# Fitting a Minibinder to an Oxidoreductase Domain

The target is a Gfo/Idh/MocA-like oxidoreductase N-terminal domain-containing protein from a Nitrospirota bacterium. The site centers on a largely hydrophobic helix near the end of the chain shown, together with neighboring helices, strands and loops.

Target sequence: MADIVKVAIVGCGRTGQPLLKELKKHKYIKVVGVADINEKSPGMQFAKKSRIPATKNFMDLAKKGRNVDMIIDVSGNKKVRDTLKKYYKKTKNTHTIIVHELIVRLIMSMSQRLGKLTKTYHPNIKGI

The binder has 64 residues and three helices, and starts as: DDEQDKLIGEGFKLAAEVYKSGEDSDEEAFKVAEKLLKSFAEKGYISKKEADSFKEAFKEALKQ

Modelled complex:
């Protein structure tokens, strides 16, 4: 049996919504939470409709601790990543990975055999 | 679809193993990418030519 990768997303607006939609398609990935200060952003509304926990406070995701395998910061706010790094160090969490967004794009591009790294989180374009 | 899901799961799992070295800089992200590409090429999931192409695209994306 394949293990489920539990993912949290910080930032669920223009960049985070397409990422959320793509990750939700994959049975070996579980999006366990999303965060955005704007509850009315399209990604937050999509998360609520999809019954994915949604919060205004990204620290609610961090407090899930080792139940999150990967946390992806696409908020564009440098302080979010710095705060997460400090929190995981303080709580001695050596499990949860703060993932660079380009790594996500790479994995998705390779798995879809696109031949190129996509420039966005809009992976609906398959080879012509 | 099960094979695509397996590849995505394998990719995230390997990223988690490599990232546990404690680095989160752009330089470390590139090292993670190199290890992912090498592993997928060795397993035959992508060709060596595809791996080289992804590697160059990743470098270029980091400059932006």
């Amino acid at each position: 049996m394949a293990d489920i990768v539990k993912v949290a997303i910080v930032g669920c607006g223009r960049t985070g919504q397409p990422l959320l939609k793509e990750l939700k398609k994959h049975k070996y990935i579980k999006v366990v939470g999303v965060a955005d200060i704007n509850e009315k952003s399209p990604g937050m509304q999509f998360a609520k409709k999809s019954r994915i926990p949604a919060t205004k406070n990204f620290m609610d995701l961090a407090k899930k601790g080792r139940n999150v395998d990967m946390i992806i910061d696409v908020s564009g706010n440098k302080k979010v990543r710095d705060t997460l790094k400090k929190y995981y160090k303080k709580t001695k969490n050596t499990h949860t990975i703060i993932v660079h967004e380009l790594i996500v794009r790479l994995i998705m591009s390779m798995s879809q055999r696109l031949g190129k790294l996509t420039k966005t989180y809009h992976p609906n374009i398959k080879g012509i | 679809d099960d094979e695509q899901d397996k590849l995505i799961g394998e990719g995230f799992k390997l990223a988690a193993e490599v990232y546990k070295s404690g680095e989160d800089s752009d330089e470390e992200a590139f090292k993670v990418a190199e290890k992912l590409l090498k592993s997928f090429a060795e397993k035959g999931y992508i060709s060596k030519k595809e791996a080289d192409s992804f590697k160059e695209a990743f470098k270029e994306a980091l400059k932006q």

Every structure here is predicted, and every verdict on binding is computed from those models rather than measured. Each variant makes swaps in the current lead, the best binder so far. Swapped residues belong to the binder, and the partners they touch belong to the target.

## The central patch and its rim

What happens with A15G and A33G, which replace alanines that graze the target around Ile103? Computed binding goes down sharply, and the variant has no reliable bound position. Such light contacts hardly explain this, but glycine's flexibility may destabilize both helices.

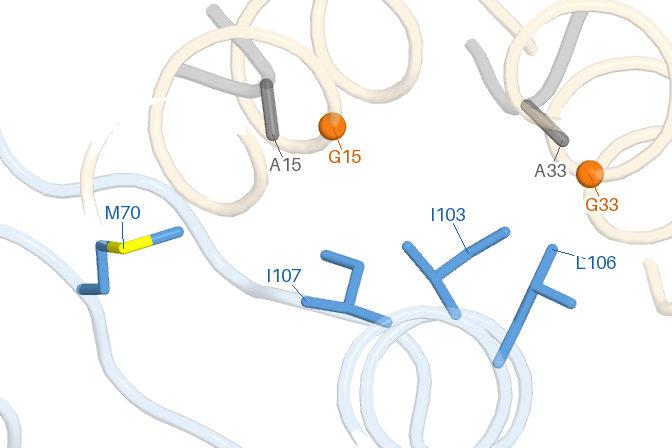
A15G and A33G near target Met70, Ile103, Leu106 and Ile107, with old side chains in gray, new ones in orange and target residues in blue. Each close-up shows one of several predicted models, with close polar atoms joined by dashes; only those that persist from model to model count as bonds in the text.

How about Q4E and S53T, where Gln4 rests on target Ser111 and Ser53 has no regular partner? Predicted binding is about the same, so neither swap is kept. Glu4 hydrogen-bonds to target Gln112, but binder Asp26 loses its bond to target His100, perhaps an even trade.

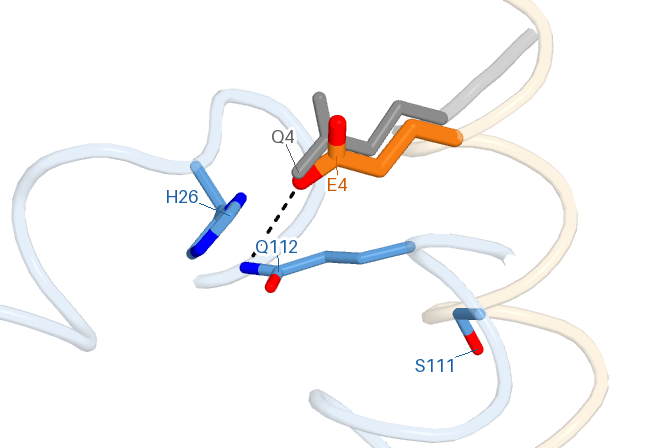
Q4E beside target His26, Ser111 and Gln112.

Binder Phe12 sits in a hydrophobic pocket that includes target Leu23, Met70, Val104 and Ile107. Leu36 touches target Ile103 and Ile107, while Tyr45 makes no lasting contact. What do F12H, L36V and Y45W do? They bring a large predicted loss, with no dependable placement on the target. Polar histidine and shorter valine plausibly leave the patch poorly filled.

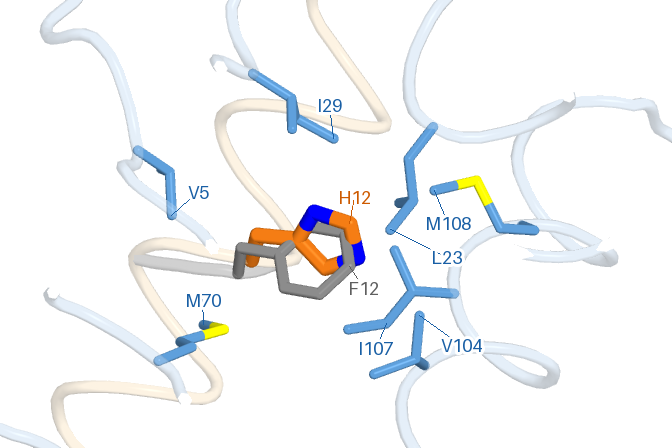
F12H among target residues including Leu23, Met70, Val104 and Ile107.

What if F12Q comes with L37Q and F54M, changing that pocket residue and two side chains lying against target Leu106 and Met110? The combination is predicted to diminish binding greatly, and no convincing complex emerges. Burying glutamine's amide among nonpolar groups is probably costly, though no swap can be singled out.

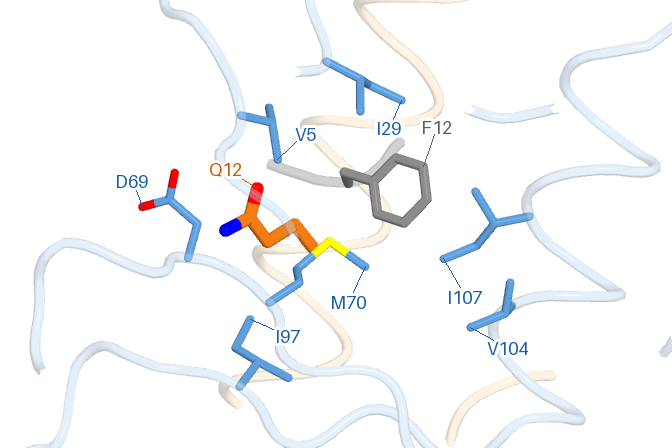
F12Q with nearby target residues including Val5, Ile29, Met70 and Val104.

And F12D, D26Q and V32R, which alter the pocket residue, a hydrogen bond to target His100 and a contact with target Ile103? Computed binding falls steeply, leaving the binder's position uncertain. Charges at positions 12 and 32 would likely have to shed water against surfaces that offer little in return.

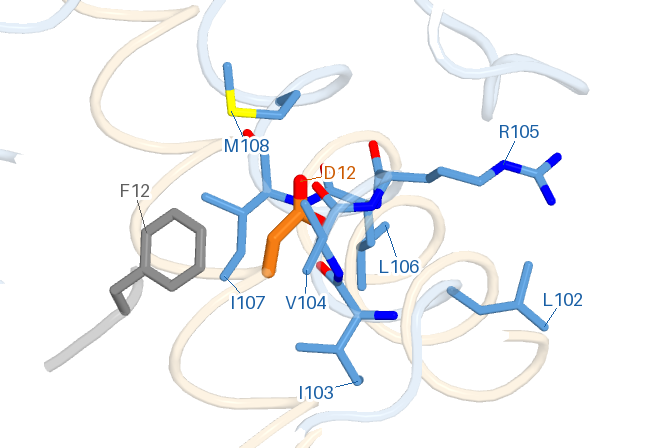
F12D, with the variant laid onto the earlier design's pose, beside target residues Leu102 through Met108.

## The third helix and the target's tail

What comes of Q4L and F58Y, given that Gln4 meets target Ser111 and Phe58 covers target Leu102, Ile103 and Leu106? The result is a predicted loss. Tyr58 keeps those partners and Leu4 adds target Gln112, but binder Asp24 loses its salt bridge to target Arg81. The added hydroxyl may suit its oily surroundings poorly and shift the binder.

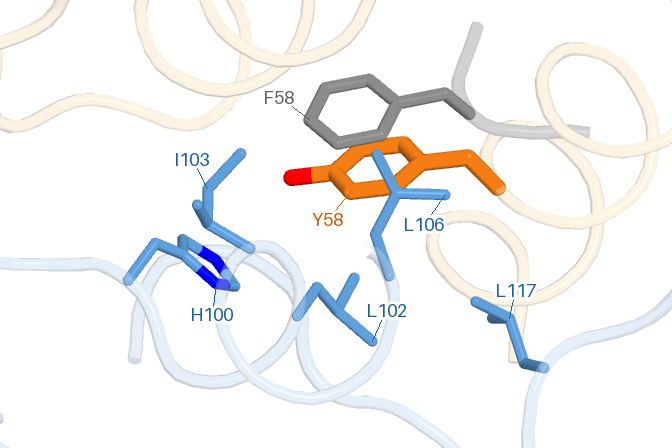
F58Y near target His100, Leu102, Ile103, Leu106 and Leu117.

Binder Asp5 hydrogen-bonds to target His26, Phe54 lies on target Leu106, Ser109 and Met110, and Ala61 touches target Leu102. How do D5T, F54Y and A61E fare? Together they are predicted to boost binding, and this variant becomes the current lead.

Tyr54 retains the ring's contacts, reaches target Gly115, Lys116 and Leu117, and hydrogen-bonds to the backbones of Ser109 and Gly115. Glu61 forms salt bridges with target Arg105 and Lys119, while Thr5 settles against target Lys25 and His26. Adding polar links at the rim while preserving hydrophobic packing may explain the gain, although the credit cannot be divided.

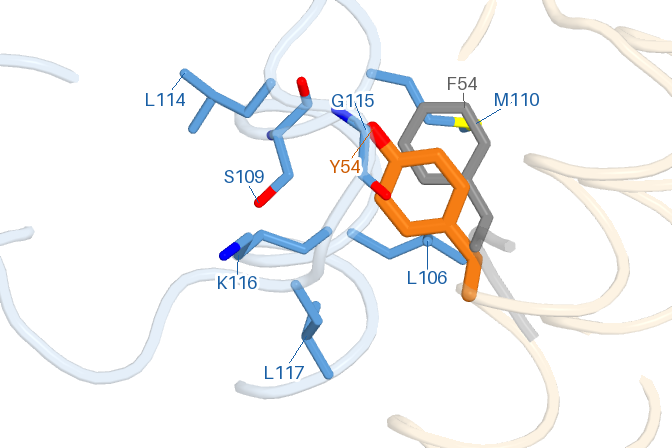
F54Y with target Leu106, Ser109, Met110 and the stretch from Leu114 to Leu117.

## The binder's first loop and its flanking helices

Where do S21P and A29H lead, when Ser21 bonds to the backbone of target Thr94 and Ala29 touches target His100? Computed binding goes up substantially, and both swaps join the current lead.

Pro21 nestles against target Thr94 and His95, and His29 stays on His100. Binder Gly22 gains a backbone-to-backbone hydrogen bond with target Thr96, and binder Glu23 pairs with target Lys85. Proline restricts the backbone and may hold the loop in a shape that fits the target's strand, though histidine could also contribute.

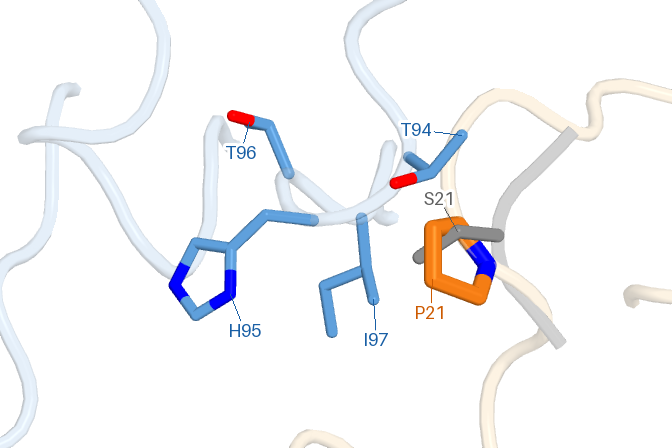
S21P alongside target Thr94, His95, Thr96 and Ile97.

Gln4 now touches target Ser111 and Gln112, Ala16 brushes target Val5, Met70 and Ile97, and Asp24 forms a salt bridge with target Arg81. What follows from Q4V, A16G and D24Y? A large predicted loss follows. Tyr24 lies against target Lys85 and Ile98, but the salt bridge and binder Gly22's backbone bond disappear. A displaced loop and a helix loosened by glycine are both plausible causes.

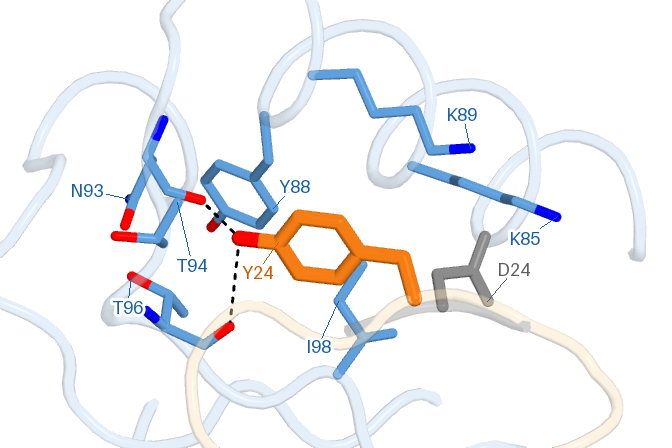
D24Y near target residues including Lys85, Thr96 and Ile98, with the old binder laid onto the new pose.

What about F12W, P21R and A57L, at residues that respectively fill the pocket, meet target Thr94 and His95, and touch target Leu117? Modelled binding drops a long way. Trp12 still occupies the pocket and Arg21 meets target His95 and Ile97, but Leu57 has no stable partner and binder Gln4 loses its contacts. The bigger ring may nudge the first helix, or the loop may slacken without proline.

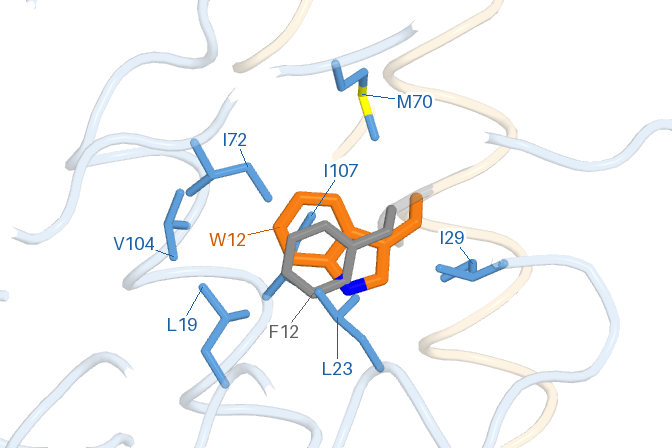
F12W among target residues including Leu19, Leu23, Met70, Ile72 and Ile107.

Binder Tyr19 spans target Ile97, Val99 and Ile103 and bonds to the backbone of His100, while Glu50 and Ser53 skim target Gly115. How do Y19L, E50T and S53Q turn out? They are predicted to diminish binding severely. Leu19 keeps only Ile97, and the loop's links to target Thr96 and Lys85 through binder Gly22 and Glu23 vanish. That wider disturbance may matter more than the missing ring.

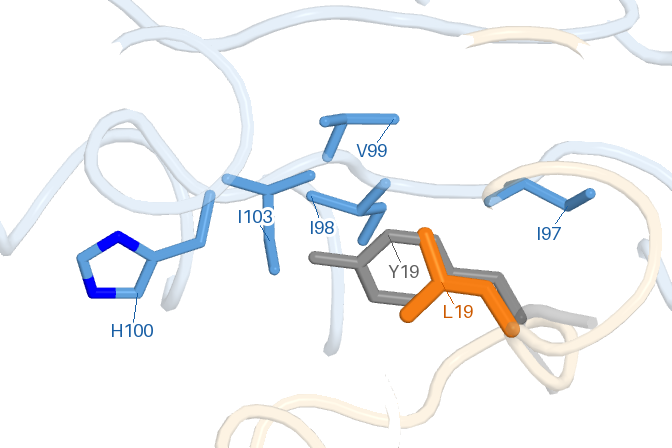
Y19L beside target Ile97, Ile98, Val99, His100 and Ile103.

What is the effect of K13V and L62F, where Lys13 has no consistent partner and Leu62 touches target His100 and Leu102? Computed binding hardly moves, and the current lead stands. Val13 finds target Tyr28 and Phe62 keeps leucine's neighbors, suggesting that extra hydrophobic surface here adds little.

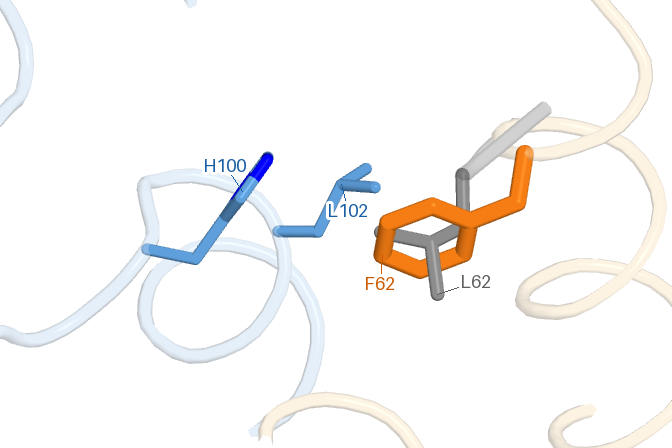
L62F next to target His100 and Leu102.

How does T5S pair with D24Y, given Thr5's hydrogen bonds to target Glu22 and His26 and Asp24's bridge to target Arg81? Computed binding goes down. Ser5 preserves the bonds but loses packing. Tyr24 bonds to the backbones of target Thr96 and Ile98, yet binder Gly22 and Glu23 lose their links. The new contacts apparently fail to replace the loop's original arrangement.

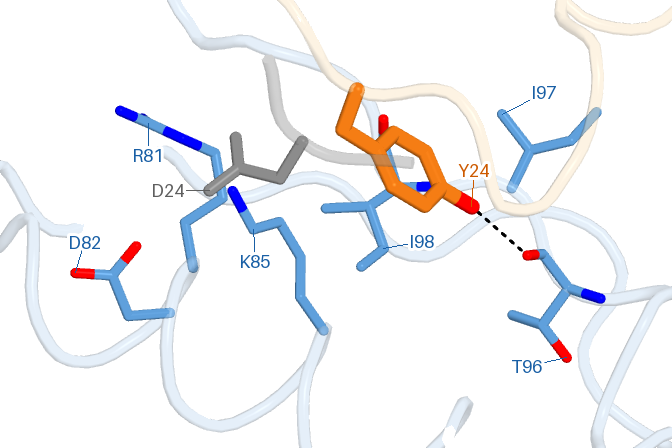
D24Y with target Arg81, Asp82, Lys85 and Thr96 through Ile98.

Leu7 leans on target Ser111, and Gly22 pairs with the backbone of target Thr96. What do L7M and G22Y bring? The predicted loss is large. Met7 adds target Met110, while Tyr22 turns to target Tyr88, Lys89 and Asn93. The Thr96 bond and binder Glu23's salt bridge are gone, perhaps because this loop shape depends on glycine's small size and backbone freedom.

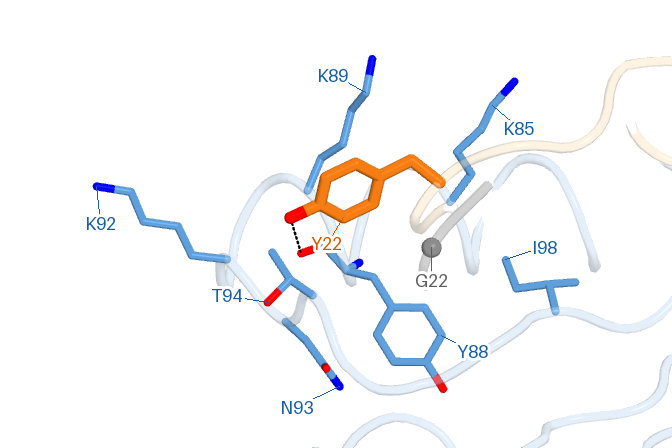
G22Y near target residues including Lys85, Tyr88, Lys89 and Asn93.

## Around the edges of the site

What happens under T5Q, G11L and L62Y? Thr5 contacts target Glu22, Lys25 and His26, Gly11 just reaches target Ile107, and Leu62 meets target His100 and Leu102. The swaps are predicted to diminish binding. Gln5 keeps only His26, and Tyr62 adds no partners. Leu11 presses on target Ile107 and Met110, but binder Leu7, Ile8 and Phe12 all give up some packing, hinting that its bulk props the helix away.

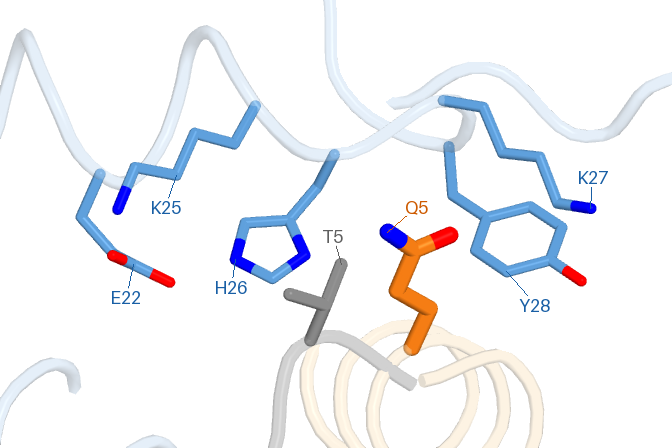
T5Q beside target Glu22 and Lys25 through Tyr28.

How about E3L and E50F, where Glu3 forms a salt bridge with target Arg113 and Glu50 grazes target Gly115? Predicted binding holds roughly level, and neither is adopted. Leu3 gives up the bridge while Phe50 rests on Gly115. These peripheral changes may be minor or may cancel.

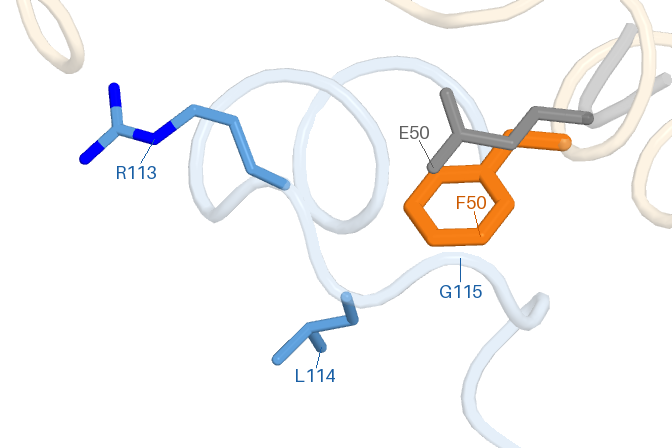
E50F alongside target Arg113, Leu114 and Gly115.

Pro21 touches target Thr94 and His95, Asp24 meets target Arg81 and Lys85, and His29 rests on target His100. What comes of P21S, D24G and H29A? Computed binding goes down heavily. Ser21 only brushes target Ile97, Ala29 stays on His100, and Gly24 makes a backbone bond to Arg81, but the loop's salt bridges are lost. The loop is probably too mobile, though D24G prevents a clean reading of the two reversions.

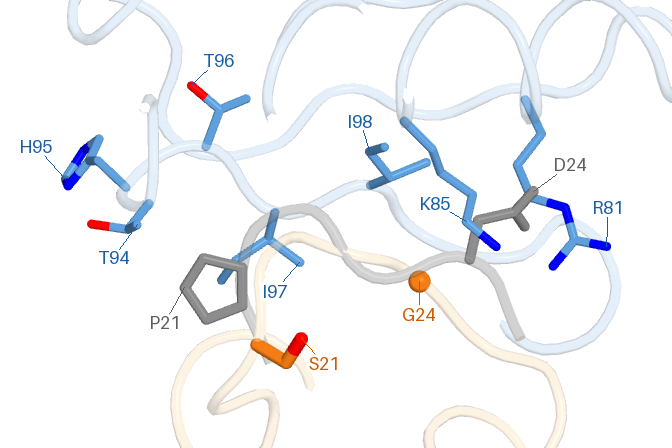
D24G and P21S with target Arg81, Lys85 and Thr94 through Ile98.

What of T5S and Y19T, which alter the contacts around target Glu22 and His26 and the ring spanning target Ile97, Val99 and Ile103? There is little predicted change, so the current lead remains. Ser5 still bonds to Glu22, Thr19 keeps only Ile97, and binder Pro21 also reaches Ile97. The ring thus seems dispensable while the loop's links survive. Tolerance of serine here also points to D24Y as the likelier problem in their earlier pairing.

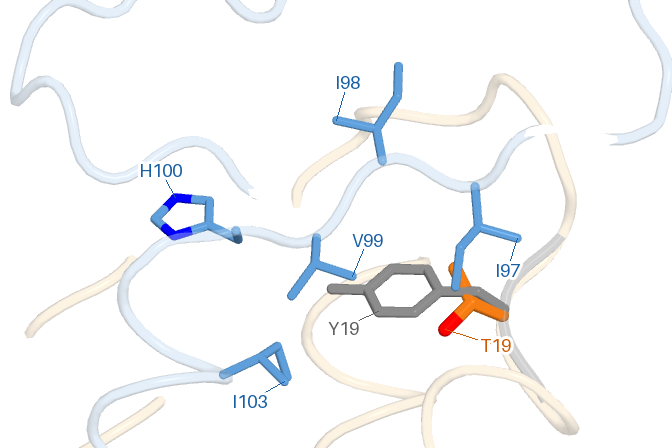
Y19T near target Ile97 through His100, and Ile103.

How do T5Y and A33L fare, with Thr5 bonded to target Glu22 and His26 and Ala33 lightly touching target Ile103 and Leu106? They produce a large predicted loss. Tyr5 drops the Glu22 bond, Leu33 presses against Leu106, and binder Tyr54 loses its bonds to the target backbone. The added bulk may wedge the surfaces out of alignment.

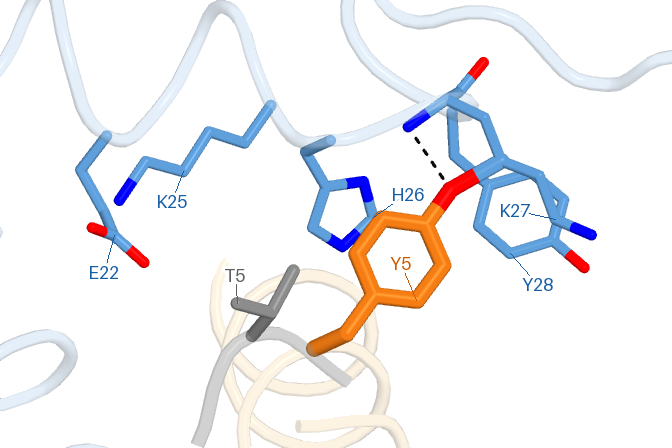
T5Y with target Glu22, Lys25, His26, Lys27 and Tyr28.

## The interface as a whole

The best design carries D5T, S21P, A29H, F54Y and A61E, a large predicted gain over the start.

Its sequence is: DDEQTKLIGEGFKLAAEVYKPGEDSDEEHFKVAEKLLKSFAEKGYISKKEADSYKEAFKEELKQ

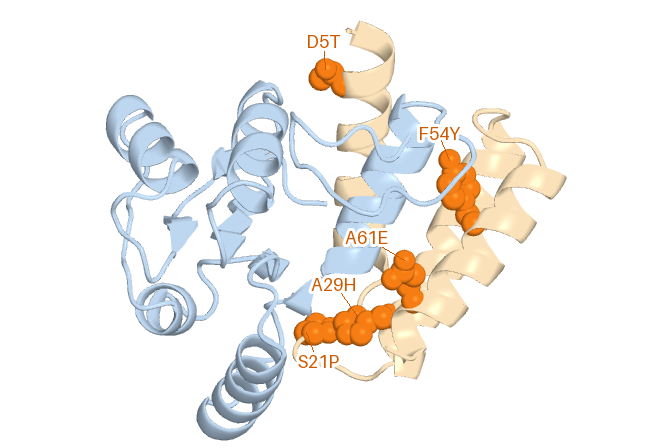
The whole final complex, with the target in pale blue, the binder in pale orange and side chains that differ from the start as orange spheres.

The predictions favor a hydrophobic center, with binder Phe12 in the pocket and Ile8, Val32, Leu36, Leu37, Phe40 and Phe58 along the target helix from Leu102 to Ser111. At the rim they favor binder Tyr54, whose hydroxyl can reach target backbone, and Glu61 opposite target Arg105. A small hydroxyl-bearing side chain suits position 5.

In the binder's loop, the preferred arrangement is a rigid Pro21, Gly22 paired with target Thr96, and acidic Glu23 and Asp24 facing target Lys85 and Arg81, with His29 nearby on target His100. Binder positions 3, 13, 50 and 62 tolerate some variation.

Because the swaps came in groups, the cautions are inferences. The models disfavor polar, charged or oversized replacements for binder Phe12, new glycines in the helices, tyrosine at 22 or 24, and extra bulk at 5, 11 or 33. On this target, a new contact seldom appears worth disturbing the loop's backbone pairing and salt bridges.